Q: The target is a YokE-like PH domain-containing protein from Candidatus Bathyarchaeota archaeon.

Target sequence: MEENEMKETLQEIYIIAKDKNLKIRFFFKGVRYILCINGLIRARDKNFNIVPWSLAFGSKTPYSVLQTISIEKIEVENKDGDIMIFEKLDELISWLKKIRYEK

Starting minibinder: LEEIIKELKENPLKFKSVKEAEEKYEEIFEEAIKKKDKKDLEKAKEILRLAKEAKKKDEKGKSEIYEAIINLAEDAINNSKIFLN

Here is the predicted structure of the unmutated complex.
């Protein structure tokens, strides 16, 4: 996926998540750090403590992280605490677009 | 973001914990990013610079608070790059 396309995809994810009050957690294969969308996009460890971005992902932008590191799973938590799990970014995007029209 | 800049320049910070500082400033950064204002990217870079300087000069045990602000400003800059040109 080209850099601009991933950037636009992340923008859309961020906007929908903020609008629907969703917390999104990206888990990566073989990586101990998590990319989290909760108001801001920040790095956390497996205990969900905030860690410096550079420690977790070096100089990579958030869209470069999603572009270059293999996703193990994606958790989406709504405001009520219900958690949905996706295995692929495509699945997350499709679901987010679907709920955009609800409520 | 001007509030954060002013507070960093006027030392010392009033916060008693990392949690207190993060709760206040994270909300301010979130609101700034929603506005998609290029001036806020420059202000975030200024906050990063000021927080690093304040951490270096810290003699009052607030190093962890300044570090939290540094990390928050870095995250805000990364977030702004997603939306701003």
């Amino acid at each position: 996926m080209e850099e601009n396309e991933m950037k636009e995809t992340l923008q859309e994810i961020y906007i929908i998540a903020k609008d629907k009050n969703l917390k999104i957690r990206f888990f990566f294969k073989g990586v101990r750090y998590i990319l989290c969308i909760n108001g801001l996009i920040r790095a956390r460890d497996k205990n969900f403590n905030i860690v410096p971005w550079s420690l977790a992902f070096g100089s990579k932008t958030p869209y470069s992280v999603l572009q270059t590191i293999s996703i193990e799973k994606i958790e989406v938590e709504n405001k009520d605490g219900d958690i949905m799990i996706f295995e692929k970014l495509d699945e997350l995007i499709s679901w987010l677009k679907k709920i955009r029209y609800e409520k | 973001l001007e509030e954060i800049i002013k507070e960093l320049k006027e030392n010392p910070l009033k916060f008693k914990s990392v949690k207190e500082a993060e709760e206040k400033y994270e909300e301010i950064f979130e609101e700034a990013i929603k506005k998609k204002d290029k001036k806020d990217l420059e202000k975030a870079k200024e906050i990063l610079r000021l927080a690093k300087e304040a951490k270096k000069k810290d003699e009052k045990g607030k190093s962890e608070i300044y570090e939290a602000i540094i990390n928050l400003a870095e995250d805000a800059i990364n977030n702004s790059k997603i939306f701003l040109n």

A: All structures and binding outcomes here come from a model's prediction of each variant's interface, not from measurement.

Q: The binder's E30, in helix 2, forms a salt bridge with the target's K18 and touches G39 and L40. True or false: E30K would cost the binder some binding.

A: False; predicted binding is retained, and the parent sequence stays. K30 touches the target's G39 and hydrogen-bonds to the N38 backbone, while binder E26 gains a salt bridge to target R42. These may offset the lost charge pair.

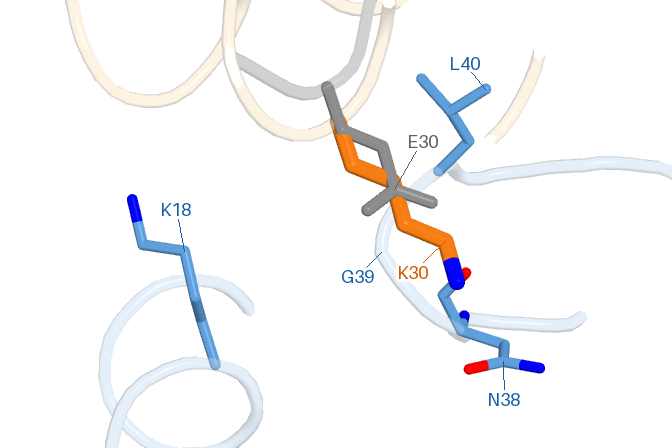
E30K beside target K18, N38, G39 and L40, with the old side chain gray, the new one orange and target residues blue. In every panel, a dashed line is a polar contact in that particular model; some don't hold up in repeat predictions, and the text doesn't count them.

Q: The binder's E26, also in helix 2, rests against target L40. With E26Y, is binding tightened or loosened?

A: Greatly loosened, by the look of the prediction, so E26 stays. The model cannot place this variant reliably. A bulky ring may be a poor substitute for an acid near the target's positive R42.

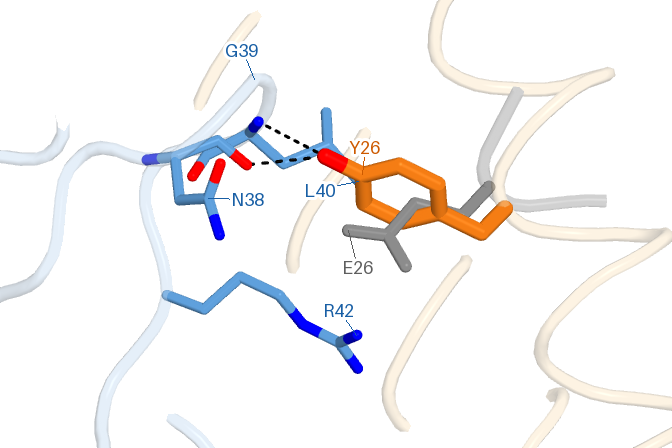
E26Y near target N38, G39, L40 and R42.

Q: In helix 4, binder I82 touches target L10, Q11 and P62, and its backbone hydrogen-bonds to Q11. Is it correct to say that I82L outperforms the parent sequence?

A: Incorrect; predicted performance is on par, and the change is not adopted. Leucine keeps the contacts with target L10 and Q11 and trades P62 for Y63, apparently an even exchange of nonpolar contact.

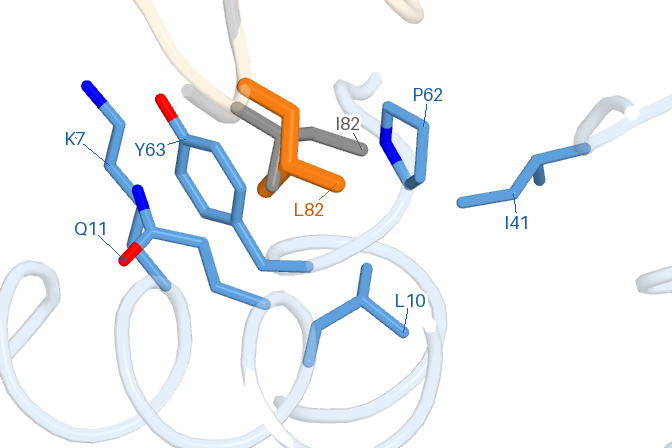
I82L among target L10, Q11, P62 and Y63.

Q: Binder N78, in helix 4, lies against target P62. If we introduced N78M, should we expect the binder to improve?

A: Yes, improvement is expected, and N78M enters the parent sequence. Methionine reaches the target's I41 and W53 as well as P62. A flexible, nonpolar side chain probably suits this hydrophobic patch better than an amide, even though some contacts elsewhere lapse.

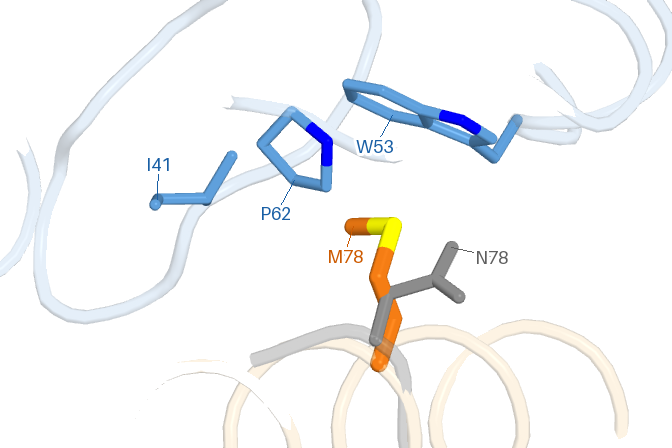
N78M beside target I41, W53 and P62.

Q: Binder E26 now pairs with target R42, and N79 touches target L40 and I41, hydrogen-bonding to the latter's backbone. Binder N71 grazes target R42 and P52, and K81 grazes K7. Does E26W+N71S+N79Y+K81W hurt binding?

A: Yes, it badly hurts predicted binding and is dropped. No dependable arrangement emerges. Three large rings may crowd the interface, but no single change can be blamed.

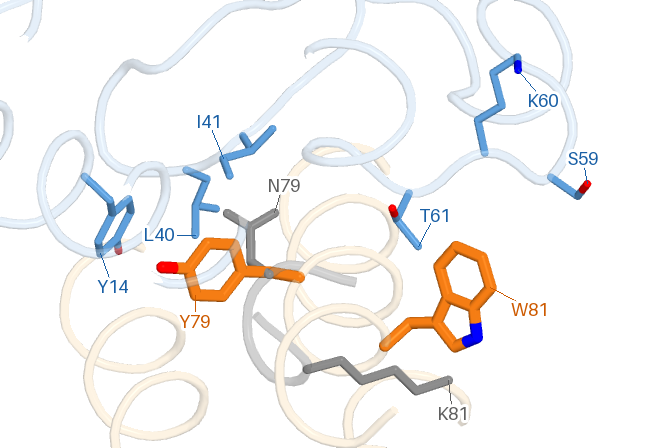
N79Y and K81W with target Y14, L40, I41 and K60.

Q: Binder E30 touches target G39 and L40, and I33 skims Y14 and L40. Binder N79 holds target L40 and I41, while I82 meets Q11 and P62. True or false: E30K+I33V+N79T+I82L would cost some binding.

A: False; it gains predicted binding and becomes the parent sequence. K30 bonds to the target's N38 backbone, V33 meets L40, and L82 contacts L10, Q11 and Y63. T79 keeps the bond to the target's I41 backbone while touching Y14 and L40. E30K and I82L were each neutral earlier, so closer packing by V33 or T79 may matter, though the gain belongs to the set.

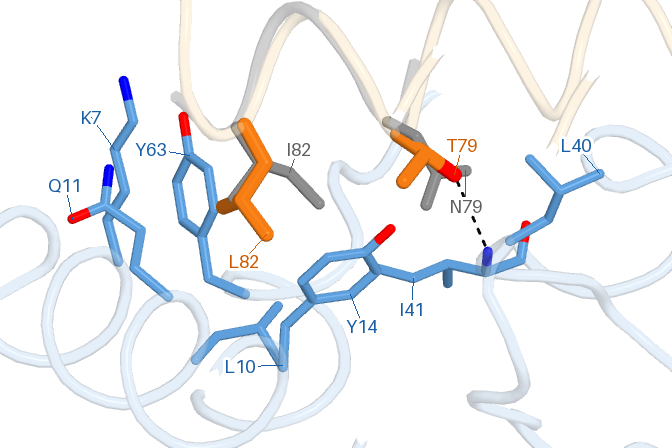
I82L and N79T with target L10, Q11, Y14, L40, I41 and Y63.

Q: Binder L72, in helix 4, leans on target R42. With L72Y, is binding tightened or loosened?

A: Loosened, the model suggests, so leucine stays. Tyrosine adds a hydrogen bond to R42, but binder E26 switches from target R42 to R44, and binder K30 loses its bond to target N38. The larger ring may disturb more than it adds.

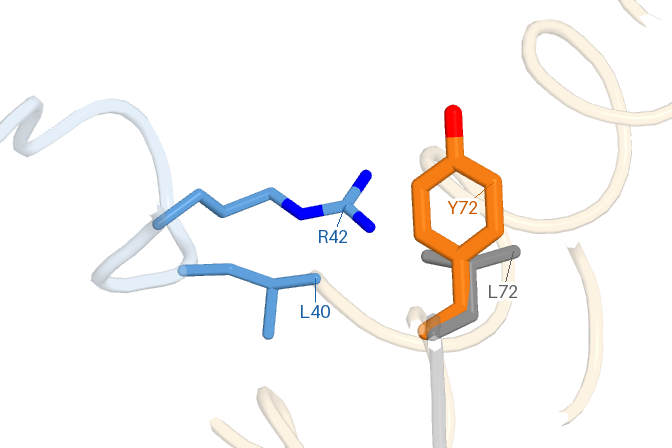
L72Y beside target L40 and R42.

Q: Binder K34, in helix 2, sits against target K18. Is it correct to say that K34A outperforms the parent sequence?

A: Correct; it is predicted to bind better and is carried forward. Alanine only brushes the target's Y14 and K18, and the bond from binder K30 to target N38 lapses. The benefit plausibly comes from removing repulsion between two lysines.

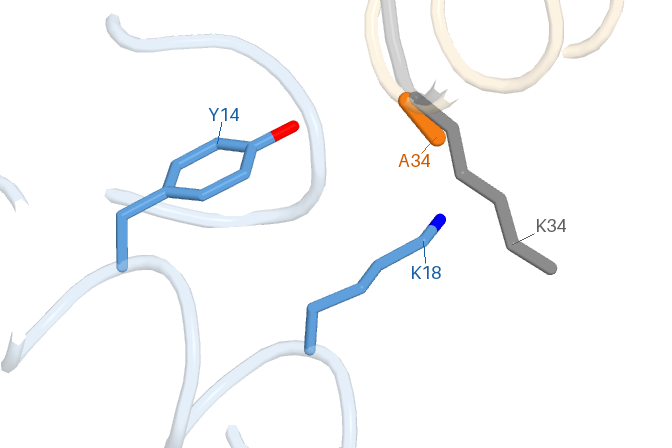
K34A near target Y14 and K18.

Q: Binder E26 and L72 both engage target R42, F29 covers target L40, and the binder's loop residue N85 hardly reaches target K7. If we introduced E26L+F29L+L72A+N85F, should we expect improvement?

A: No, expect a steep decline, so the parent sequence stands. L26 touches target L40, but L29, A72 and F85 make only glancing contact. Losing a salt bridge while shrinking two packing residues probably explains it, though their shares cannot be separated.

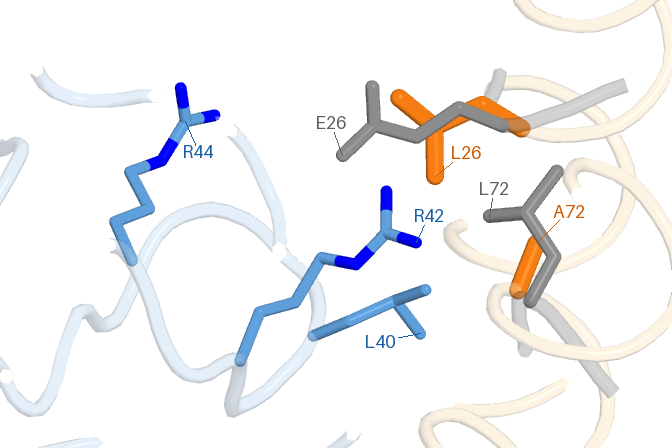
E26L and L72A with target L40, R42 and R44.

Q: Binder L72 still lies along target R42. Does L72E hurt binding?

A: Yes, predicted binding suffers severely, and L72 is kept. Glutamate forms a salt bridge with R42, but binder E22 loses its own. With binder E26 and D75 also nearby, another acid may overcrowd the charge while giving up nonpolar contact with the arginine.

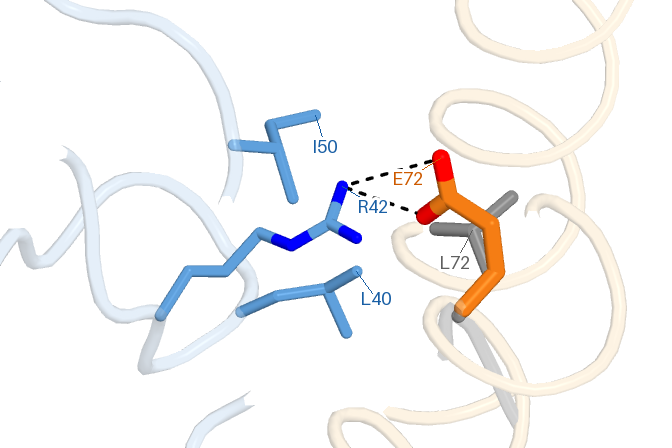
L72E near target L40, R42 and I50.

Q: Binder K30 lies across the target's loop at N38, G39 and L40. True or false: K30R would cost some binding.

A: False; modelled binding is retained, and lysine stays. Arginine touches the same residues and hydrogen-bonds to the N38 backbone. That bond seems to add little, and either long side chain serves.

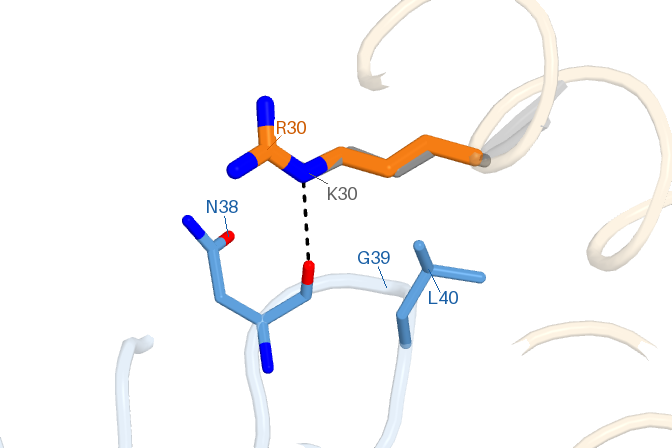
K30R against target N38, G39 and L40.

Q: Binder A76, in helix 4, only just reaches target L40. With A76L, is binding tightened or loosened?

A: Sharply loosened in the prediction, so alanine remains. Leucine does contact L40, but binder V33 shifts from target L40 to Y14, and binder E22 loses its bridge to target R42. The extra bulk may wedge the surfaces out of alignment.

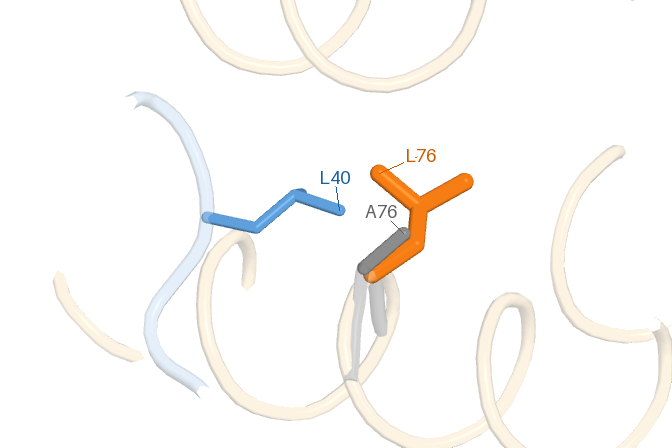
A76L beside target L40.

Q: Binder E26 pairs with target R42, and M78 covers the W53 patch. Binder T79 bonds to the target's I41 backbone, and L82 meets L10, Q11 and Y63. Is it correct to say that E26W+M78E+T79V+L82A outperforms the parent sequence?

A: Incorrect; it is predicted to underperform by a wide margin and is set aside. Its placement is too uncertain to read contacts from. Removing an acid and a hydroxyl, shortening a leucine and putting charge on a hydrophobic patch could all contribute.

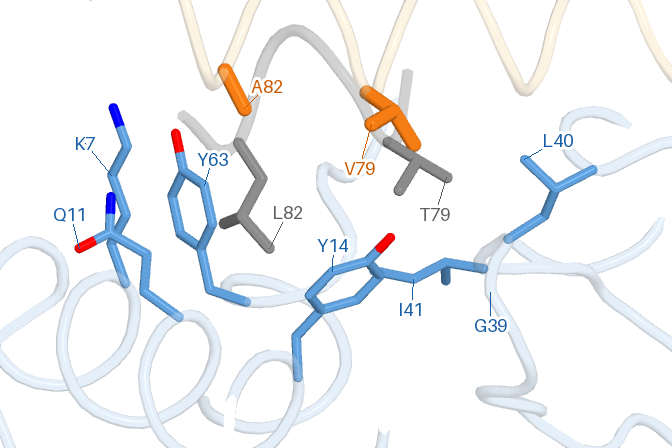
L82A and T79V, overlaid on the parent sequence's pose, near target Q11, Y14, L40, I41 and Y63.

Q: Binder F83, in helix 4, nestles against target Q11, Y14 and I15. If we introduced F83Y, should we expect improvement?

A: No, expect a large decline, so F83 stays. Tyrosine keeps only Y14 among those partners. The added hydroxyl probably fits poorly in this snug, largely nonpolar spot and displaces the ring.

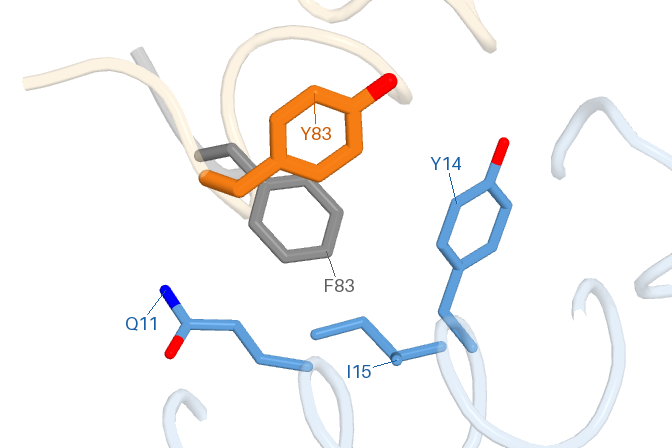
F83Y with target Q11, Y14 and I15.

Q: Binder E22, in helix 2, makes a salt bridge with target R42. Does E22S hurt binding?

A: No, computed binding is essentially unchanged, and the parent sequence stays. Serine makes no lasting target contact. This bridge appears dispensable, perhaps because binder E26 and D75 already pair with R42, so its loss alone is unlikely to explain the L72E and A76L results.

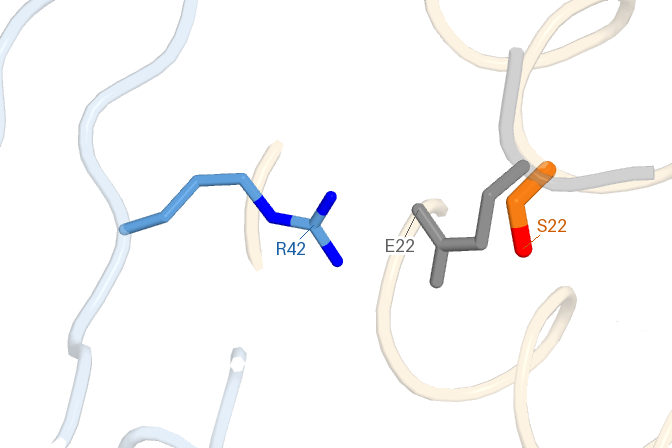
E22S near target R42.

Q: Binder K30 lies on the target's N38 loop, and N71 skims R42 and P52. Binder D75 pairs with target R42, and T79 bonds to the I41 backbone. True or false: K30F+N71V+D75I+T79E would cost some binding.

A: True, much of the predicted binding is lost, and the variant is discarded. The model finds no convincing way to dock it. Losing the D75 bridge and placing an acid beside target L40 are plausible causes, neither isolated here.

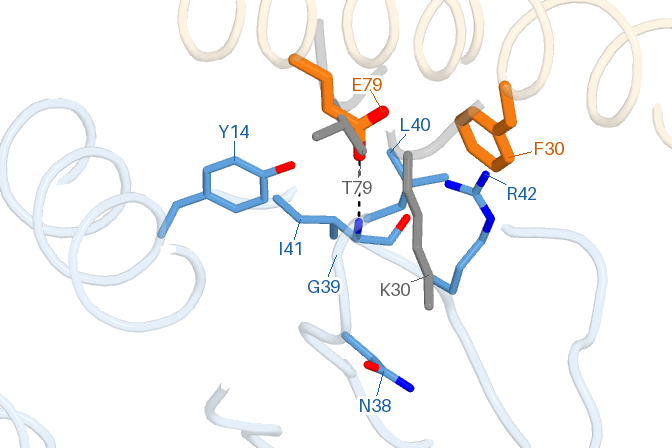
T79E and K30F with target Y14, N38, G39, L40 and I41.

Q: Binder F29 and K30 both touch target L40, with K30 also on N38 and G39. Binder N71 grazes target R42 and P52, and L82 meets L10, Q11 and Y63. With F29V+K30Y+N71Y+L82T, is binding tightened or loosened?

A: Much loosened, as modelled, so none is kept. V29 still touches target L40, Y30 retains only G39, and Y71 meets P52. T82 reaches target L10 and I41 but loses Y63, while binder E22 and L72 let go of target R42. Thinner packing at several sites may be responsible.

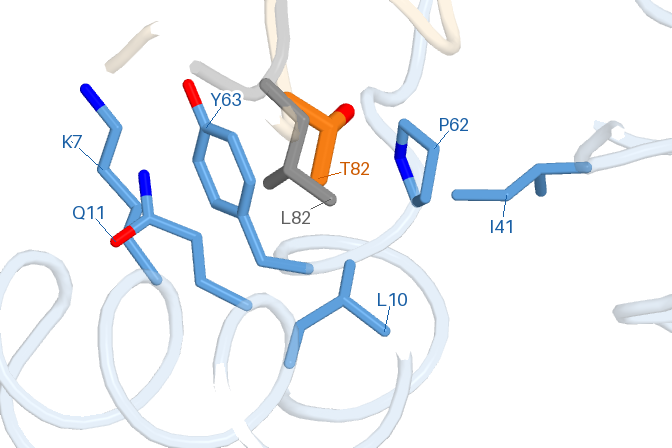
L82T among target L10, Q11, I41 and Y63.

Q: Binder K30 and V33 contact target L40, D75 pairs with target R42, and M78 covers target I41, W53 and P62. Is it correct to say that K30H+V33W+D75W+M78V outperforms the parent sequence?

A: Incorrect; its predicted binding is far weaker, and it is not adopted. With no trustworthy structure, the cause is uncertain. The tryptophans may be too large, the D75 charge is gone, and valine lacks methionine's reach.

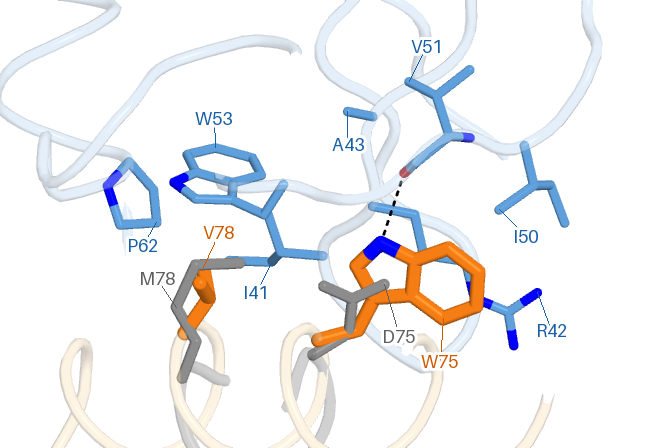
D75W and M78V with target I41, R42, W53 and P62.

Q: Which design comes out best overall?

A: The one carrying E30K+I33V+K34A+N78M+N79T+I82L. It is predicted to bind far better than the start, with a confidently modelled interface.

Final sequence: LEEIIKELKENPLKFKSVKEAEEKYEEIFKEAVAKKDKKDLEKAKEILRLAKEAKKKDEKGKSEIYEAIINLAEDAIMTSKLFLN

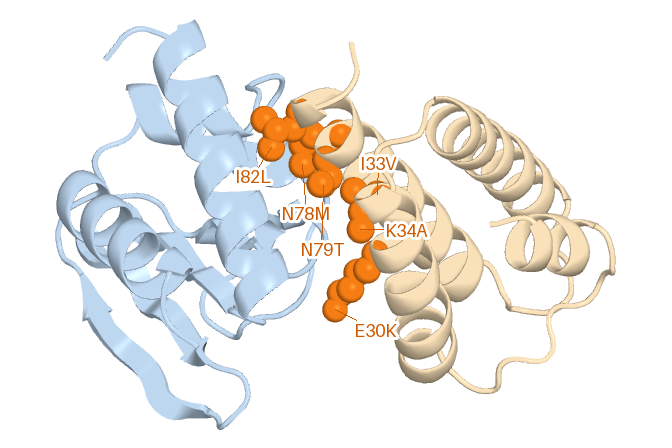
The final complex, with the target pale blue, the binder pale orange and side chains that differ from the start as orange spheres.

Q: What does this target want from a binder?

A: The predictions favor nonpolar side chains along binder helix 4: methionine at 78 for the target's I41, W53 and P62, leucine or isoleucine at 82 near L10 and Q11, and phenylalanine at 83 against Q11, Y14 and I15. Binder position 79 suits a small polar residue that can bond to the target's I41 backbone.

They also favor surrounding target L40 with binder F29, V33 and a small A76, and meeting target R42 with acids at 26 and 75 and leucine at 72. Support for 29, 33, 75 and 79 is less direct, since they changed only in groups. Binder positions 22 and 30 are more forgiving.

The predictions argue against lysine at binder position 34 facing target K18, tyrosine at 26, 72 or 83, another acid at 72, and added bulk at 76.